The target is an NR LBD domain-containing protein from Caenorhabditis: MDIAGPQPRNMLQNELAIVEHLLNLLIHRMILLDDLEAPQEVLDFFEECIIIAERIWIVGNEPLTRNGLDVLLNLYRAFFPRYDRLILIDVELMDILNNN

The starting nanobody, numbered sequentially along its chain: ELQLVESGGGLVQAGGSLTVSCAASGFLNFNKDWGWSRQAPGKERELVAGIDKDGDIGYADTVKGRFTISRDNAKNTLYLQMNSLKPEDTAMYYCARFVKRYSWGSGRGYWGQGTQVTVSG

The two are predicted to dock like this:
Amino acid sequence: MDIAGPQPRNMLQNELAIVEHLLNLLIHRMILLDDLEAPQEVLDFFEECIIIAERIWIVGNEPLTRNGLDVLLNLYRAFFPRYDRLILIDVELMDILNNN
Amino acid sequence: ELQLVESGGGLVQAGGSLTVSCAASGFLNFNKDWGWSRQAPGKERELVAGIDKDGDIGYADTVKGRFTISRDNAKNTLYLQMNSLKPEDTAMYYCARFVKRYSWGSGRGYWGQGTQVTVSG
């Protein structure tokens, strides 16, 4: 997925920049995990997180409506339970990379 | 960190040949799913050639028999040799690293900036 697309000003620009950075980071990490032969379940988990973050970015770049805000809230609710696991995997990945 | 840099594009006459290259850096394992896609003005990006972790190669019907994908793991470089070029091959050519999930080119991909190939005549 190419995340270098349009940069509209419909969500707070700080929030969009944070989400865009998160997207790039997650994709980078998934590639490294795949290079290291991570189990498919871990790769699937990262893909789920990327899909959610991508949807947040897309909706956040659209003119915000009440429906759009409801969609964003649901997407953040879907993302939040995944956060702790993402951090644990990222710490383990960084430990592996630093010991190489 | 991760970088894919395409090169070797240019202007070539119909019937001619051209090889484009993709230098990959920051990757830890080059024996994965790689491919070449192209995008012509006003058209969607399409996968034209791919090579998987086992070395199995696939081509789009529109380029089969004319294009050859190859991989040099020692140089972390992917190649696309294009022969018998046609004006309809005019496009920006992108290399990509795929995380394969379902079929060739259907997984999440990491893309380079592209190299322009223009076929005149």

All structures and binding outcomes here are computed predictions, not measurements.

Problem: What does F27K, in the binder's CDR1 loop, do to binding?

Solution: It is predicted to impair binding severely, so the starting design remains the current lead. F27 rests against target I31, whereas the lysine variant has no reliable placement on the target. A charged side chain probably suits this hydrophobic spot poorly.

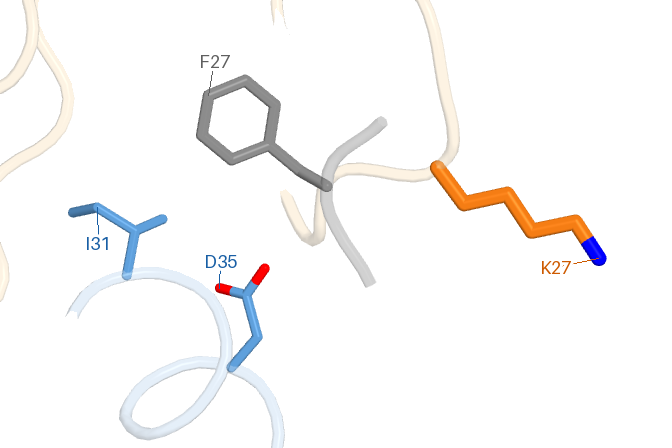
F27K beside target I31 and D35, with the old side chain gray, the new one orange and target residues blue. These views use one predicted model apiece and draw its polar contacts as dashes; the text counts only contacts that most of the models share.

Problem: What if F27E is paired with G109I in CDR3?

Solution: Predicted binding is again greatly impaired, and no dependable complex emerges. Glutamate removes the ring that meets target I31, while isoleucine adds bulk where glycine has no steady contact. Either could be responsible.

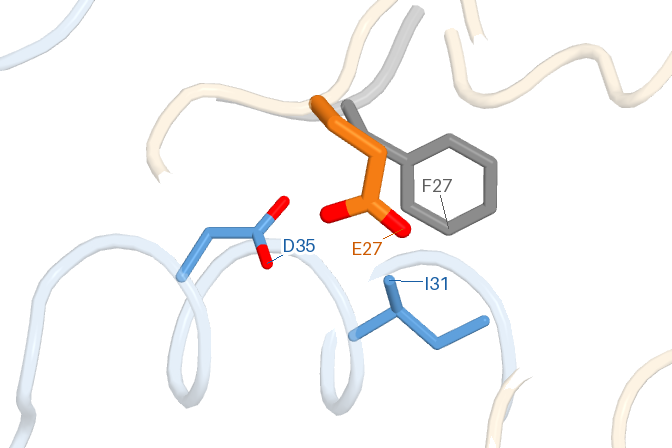
F27E near target I31 and D35.

Problem: How do the CDR3 mutations R97Y and Y110L fare together?

Solution: They are predicted to impair binding. Y97 offers a hydrogen bond to target D34 in place of arginine's salt bridges to D34 and D35, and L110 only grazes target I31, where tyrosine packs. The binder also shifts, separating its F27 from I31.

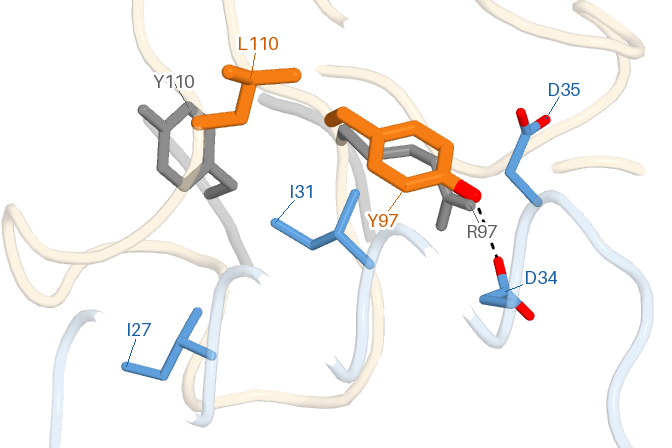
R97Y and Y110L with target I27, I31, D34 and D35.

Problem: What follows from K32H in CDR1 plus R108W in CDR3?

Solution: The pair is expected to impair binding sharply. In the current lead, K32 forms salt bridges with target D34 and E37, and R108 with target E47 and E54. The variant cannot be placed reliably, perhaps because it gives up positive charge at both acidic patches.

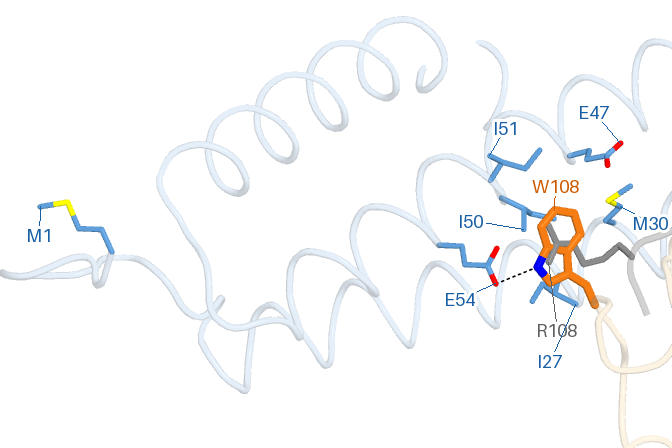
R108W among target residues including E47, I50 and E54.

Problem: How does L28F in CDR1 combine with R97Y?

Solution: Modelled binding is heavily impaired, leaving the binder's position uncertain. Phenylalanine replaces a leucine fitted against target L32, D35 and L36, and tyrosine cannot form R97's salt bridges. Their separate effects are unknown.

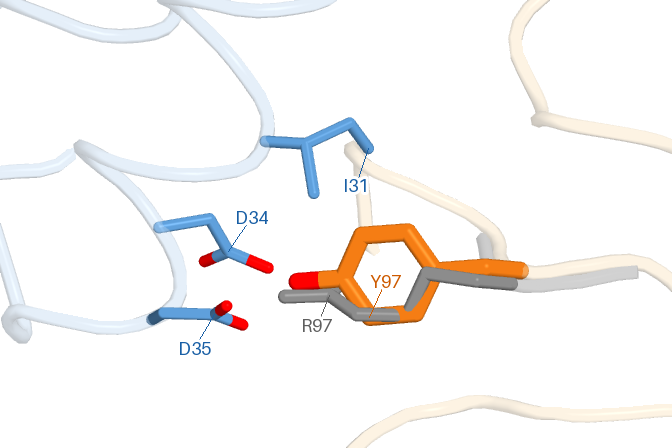
R97Y beside target I31, D34 and D35.

Problem: What does L28I do alone?

Solution: Predicted binding is about the same, and the current lead keeps leucine. Isoleucine loses contact with target L32, and binder R108 loses its bridge to target E47. Packing on target D35 and L36 and the backbone hydrogen bond to D35 survive, which may be enough.

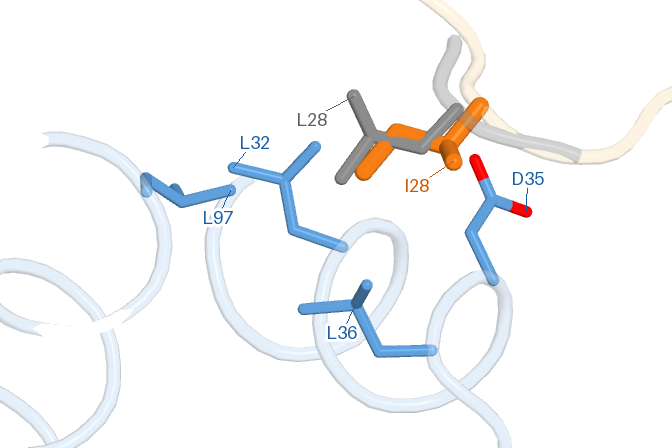
L28I with target L32, D35, L36 and L97.

Problem: Does V99I in CDR3 change anything?

Solution: It leaves predicted binding essentially unchanged and is not kept. The larger side chain still meets target M30 but trades D34 for I31, while binder R101 gains contact with target Q40. The exchange appears even.

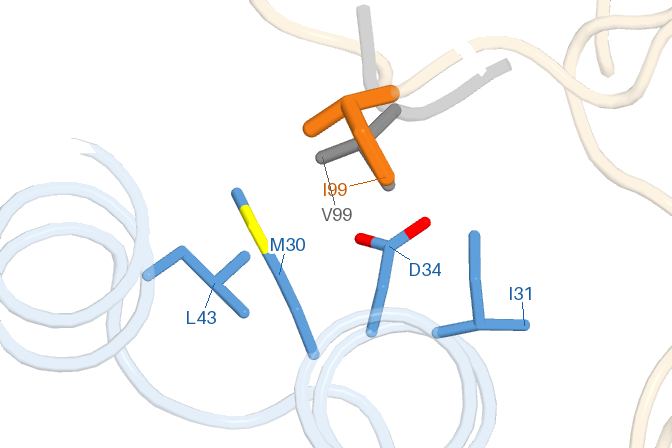
V99I near target M30, I31 and D34.

Problem: What is the effect of N29R in CDR1 with Y110V?

Solution: The variant is predicted to impair binding greatly and yields no trustworthy complex. N29 lies against target D35 and hydrogen-bonds to E37, while Y110 covers target I31. Arginine may be too long despite its complementary charge, or valine too short.

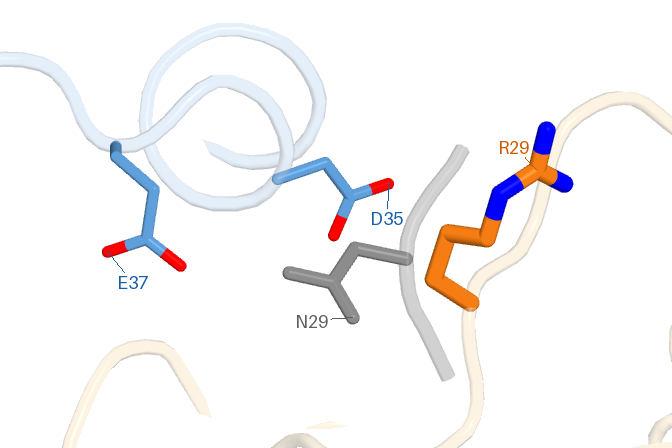
N29R beside target D35 and E37.

Problem: How does L28Y perform?

Solution: It is predicted to impair binding. Tyrosine keeps the contacts with target D35 and L36 but loses L32. The binder shifts, and although some new contacts form, its N29 and R97 stop packing against target D35 and D34, respectively. The ring seems awkward to accommodate in this setting.

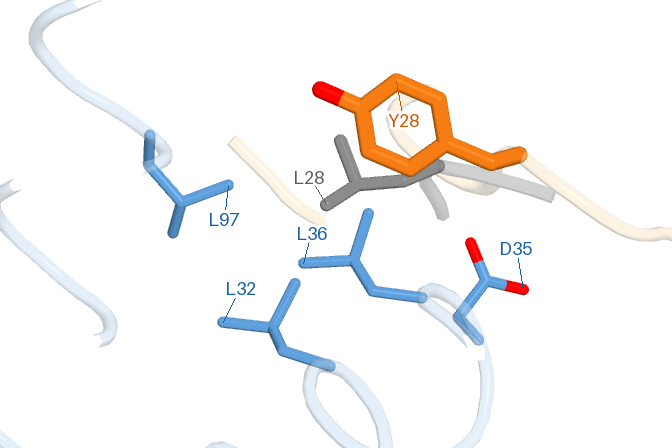
L28Y with target L32, D35, L36 and L97.

Problem: What happens with R108S and Y110W?

Solution: Computed binding holds roughly steady, and neither mutation is kept. Serine gives up the salt bridges to target E47 and E54, while tryptophan reaches target H28 as well as I31. The added packing may offset the loss.

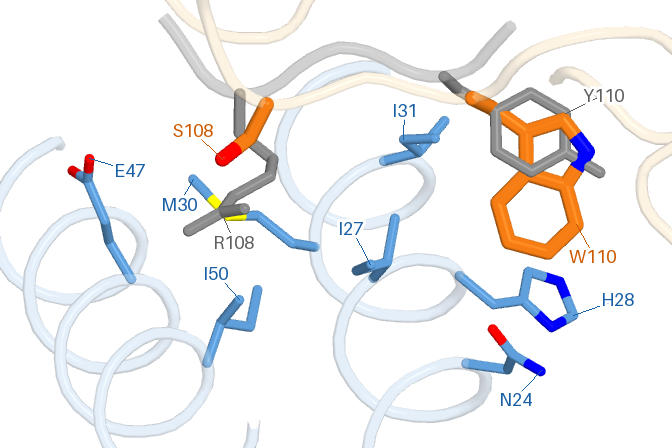
R108S and Y110W near target H28, I31, E47 and I50.

Problem: What comes of R97N together with V99K?

Solution: Predicted binding is badly impaired, with no credible docked arrangement. Asparagine cannot form R97's salt bridges to target D34 and D35, and lysine puts a charge where valine meets target M30. Preserving the loop's net charge is apparently insufficient.

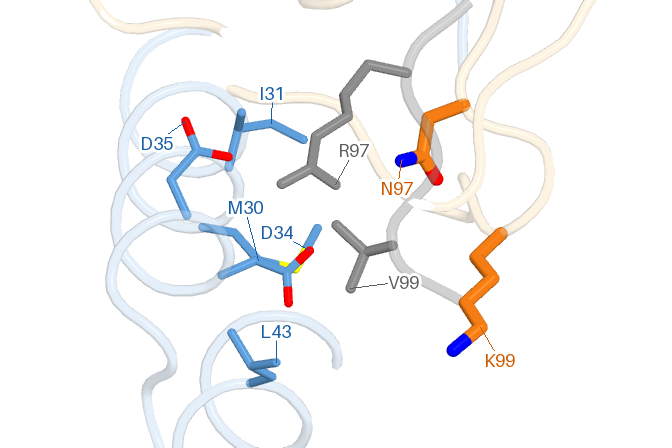
R97N and V99K with target M30, I31, D34 and D35.

Problem: How does K100G in CDR3 affect binding?

Solution: It is predicted to improve binding, and this variant becomes the current lead. Lysine only brushes target Q40, and glycine only brushes M30 and E47. Nearby, however, binder R101 gains a backbone hydrogen bond to target E47, and binder R108 packs against target I50. Glycine may let the loop settle more comfortably.

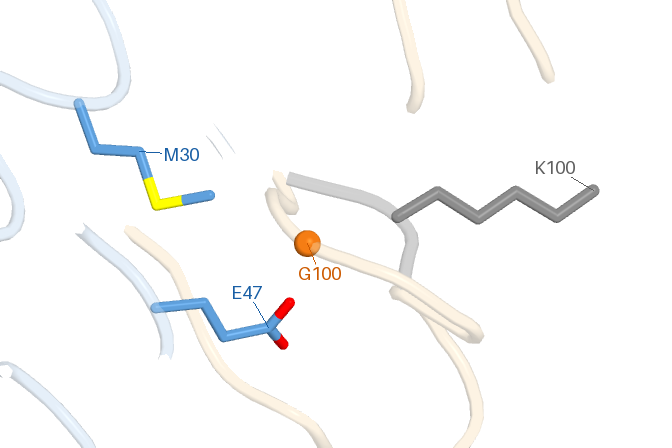
K100G near target M30 and E47.

Problem: What does K32R do to this lead?

Solution: It makes little difference to predicted binding, so lysine stays. Arginine preserves the salt bridge, packing and hydrogen bond with target D34 but loses the bridge to E37, suggesting that D34 is the more important partner.

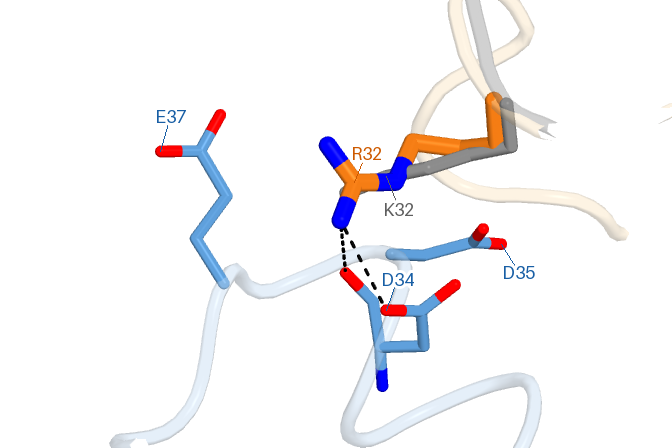
K32R with target D34, D35 and E37.

Problem: What is the result of G109D?

Solution: It is expected to impair binding and is dropped. Glycine lightly touches target I27, while aspartate makes no stable contact. So small a contact change does not explain the result, though negative charge may be unwelcome near this acidic target.

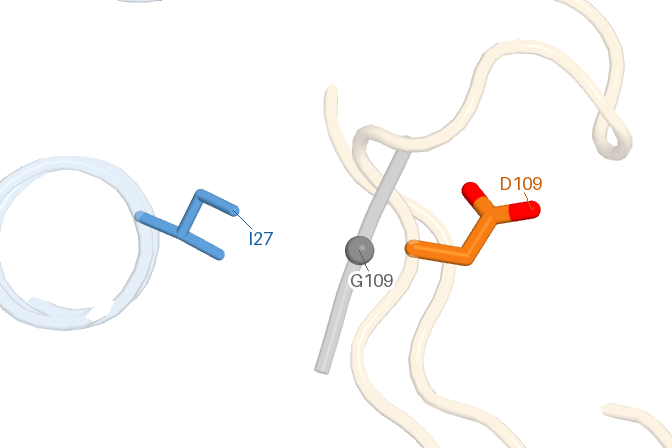
G109D beside target I27.

Problem: How does L28Y fare alongside Y102S in CDR3?

Solution: Together they are predicted to improve binding, and both join the current lead. Y28 now retains target L32, D35 and L36 and also reaches target L97. S102 skims target E47, where Y102 has no steady partner. Since L28Y alone impairs predicted binding in the starting design, the difference may come from G100, S102 or both.

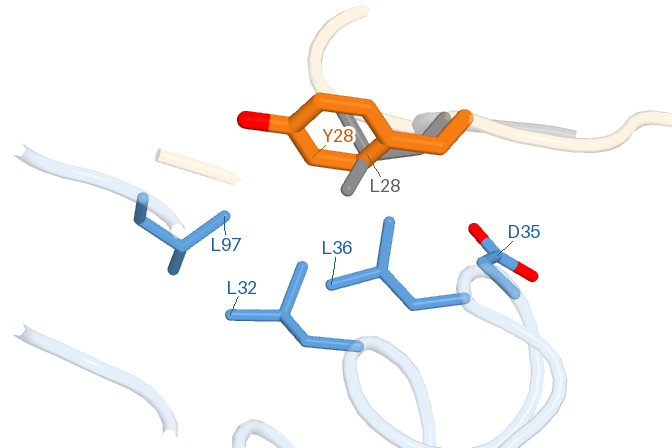
L28Y among target L32, D35, L36 and L97.

Problem: What do R108P and G109A do together?

Solution: They improve predicted binding and are carried forward. Proline gives up the salt bridges to target E47 and E54 but packs against E47 and I50, while alanine, like glycine, just grazes target I27. Binder V99 and R101 gain packing on target D34 and D44, respectively. A stiffer loop may help, though neither mutation is tested alone.

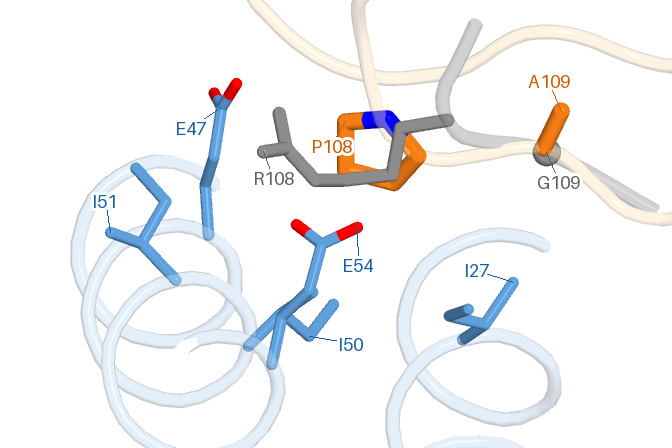
R108P and G109A with target I27, E47, I50 and E54.

Problem: What happens when I57T in CDR2 accompanies G100K?

Solution: The pair is predicted to impair binding strongly, so the current lead stands. Neither residue at position 57 makes steady contact. K100 forms salt bridges with target D44 and E47, but binder R101 loses packing on target Q40 and D44, and binder V99 on target D34. Lysine plausibly crowds its neighbours, consistent with K100G, although I57T may contribute.

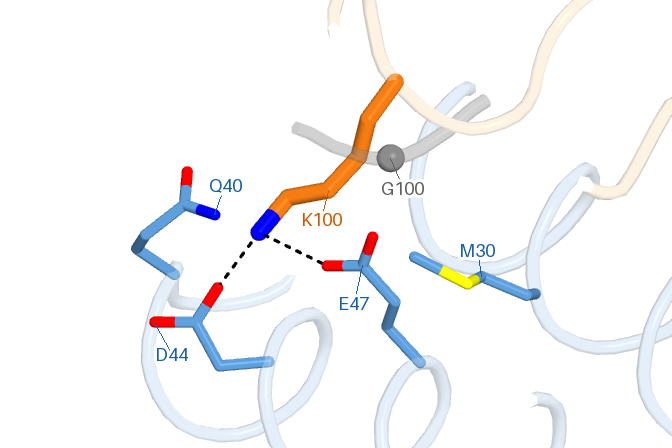
G100K near target M30, Q40, D44 and E47.

The best design carries L28Y, K100G, Y102S, R108P and G109A, and is predicted to bind far better than the start: ELQLVESGGGLVQAGGSLTVSCAASGFYNFNKDWGWSRQAPGKERELVAGIDKDGDIGYADTVKGRFTISRDNAKNTLYLQMNSLKPEDTAMYYCARFVGRSSWGSGPAYWGQGTQVTVSG

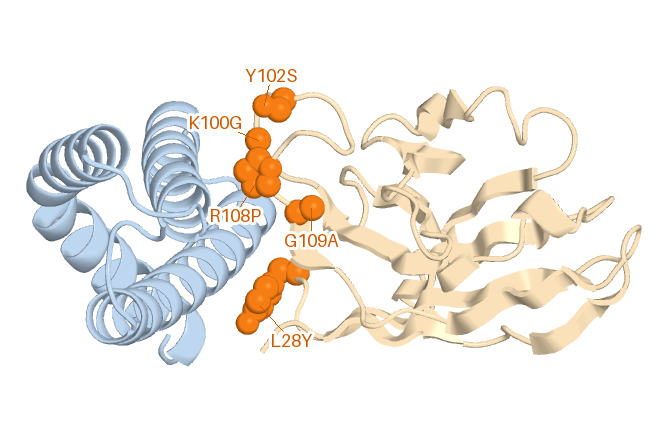
The final complex, with the target pale blue, the binder pale orange and side chains that differ from the start as orange spheres.

The predictions favor a binder that covers this target's hydrophobic helix residues and places positive charge precisely. Binder L2, F27 and Y110 gather around target I31, with aromatic rings favored at 27 and 110. Position 99 suits valine or isoleucine against target M30. Position 28 takes leucine or isoleucine beside target L36, or tyrosine in the company of G100 and S102.

Among the polar contacts, the predictions favor R97 against target D34 and D35, lysine or arginine at 32 against D34, and N29 beside target E37. Binder R101, never mutated here, bridges to target D44. Elsewhere in CDR3 they favor compact, uncharged residues: glycine at 100, serine at 102, and proline and alanine at 108 and 109. They argue against charge at 27, aspartate at 109, lysine at 100, and combinations that remove R97 or shrink Y110.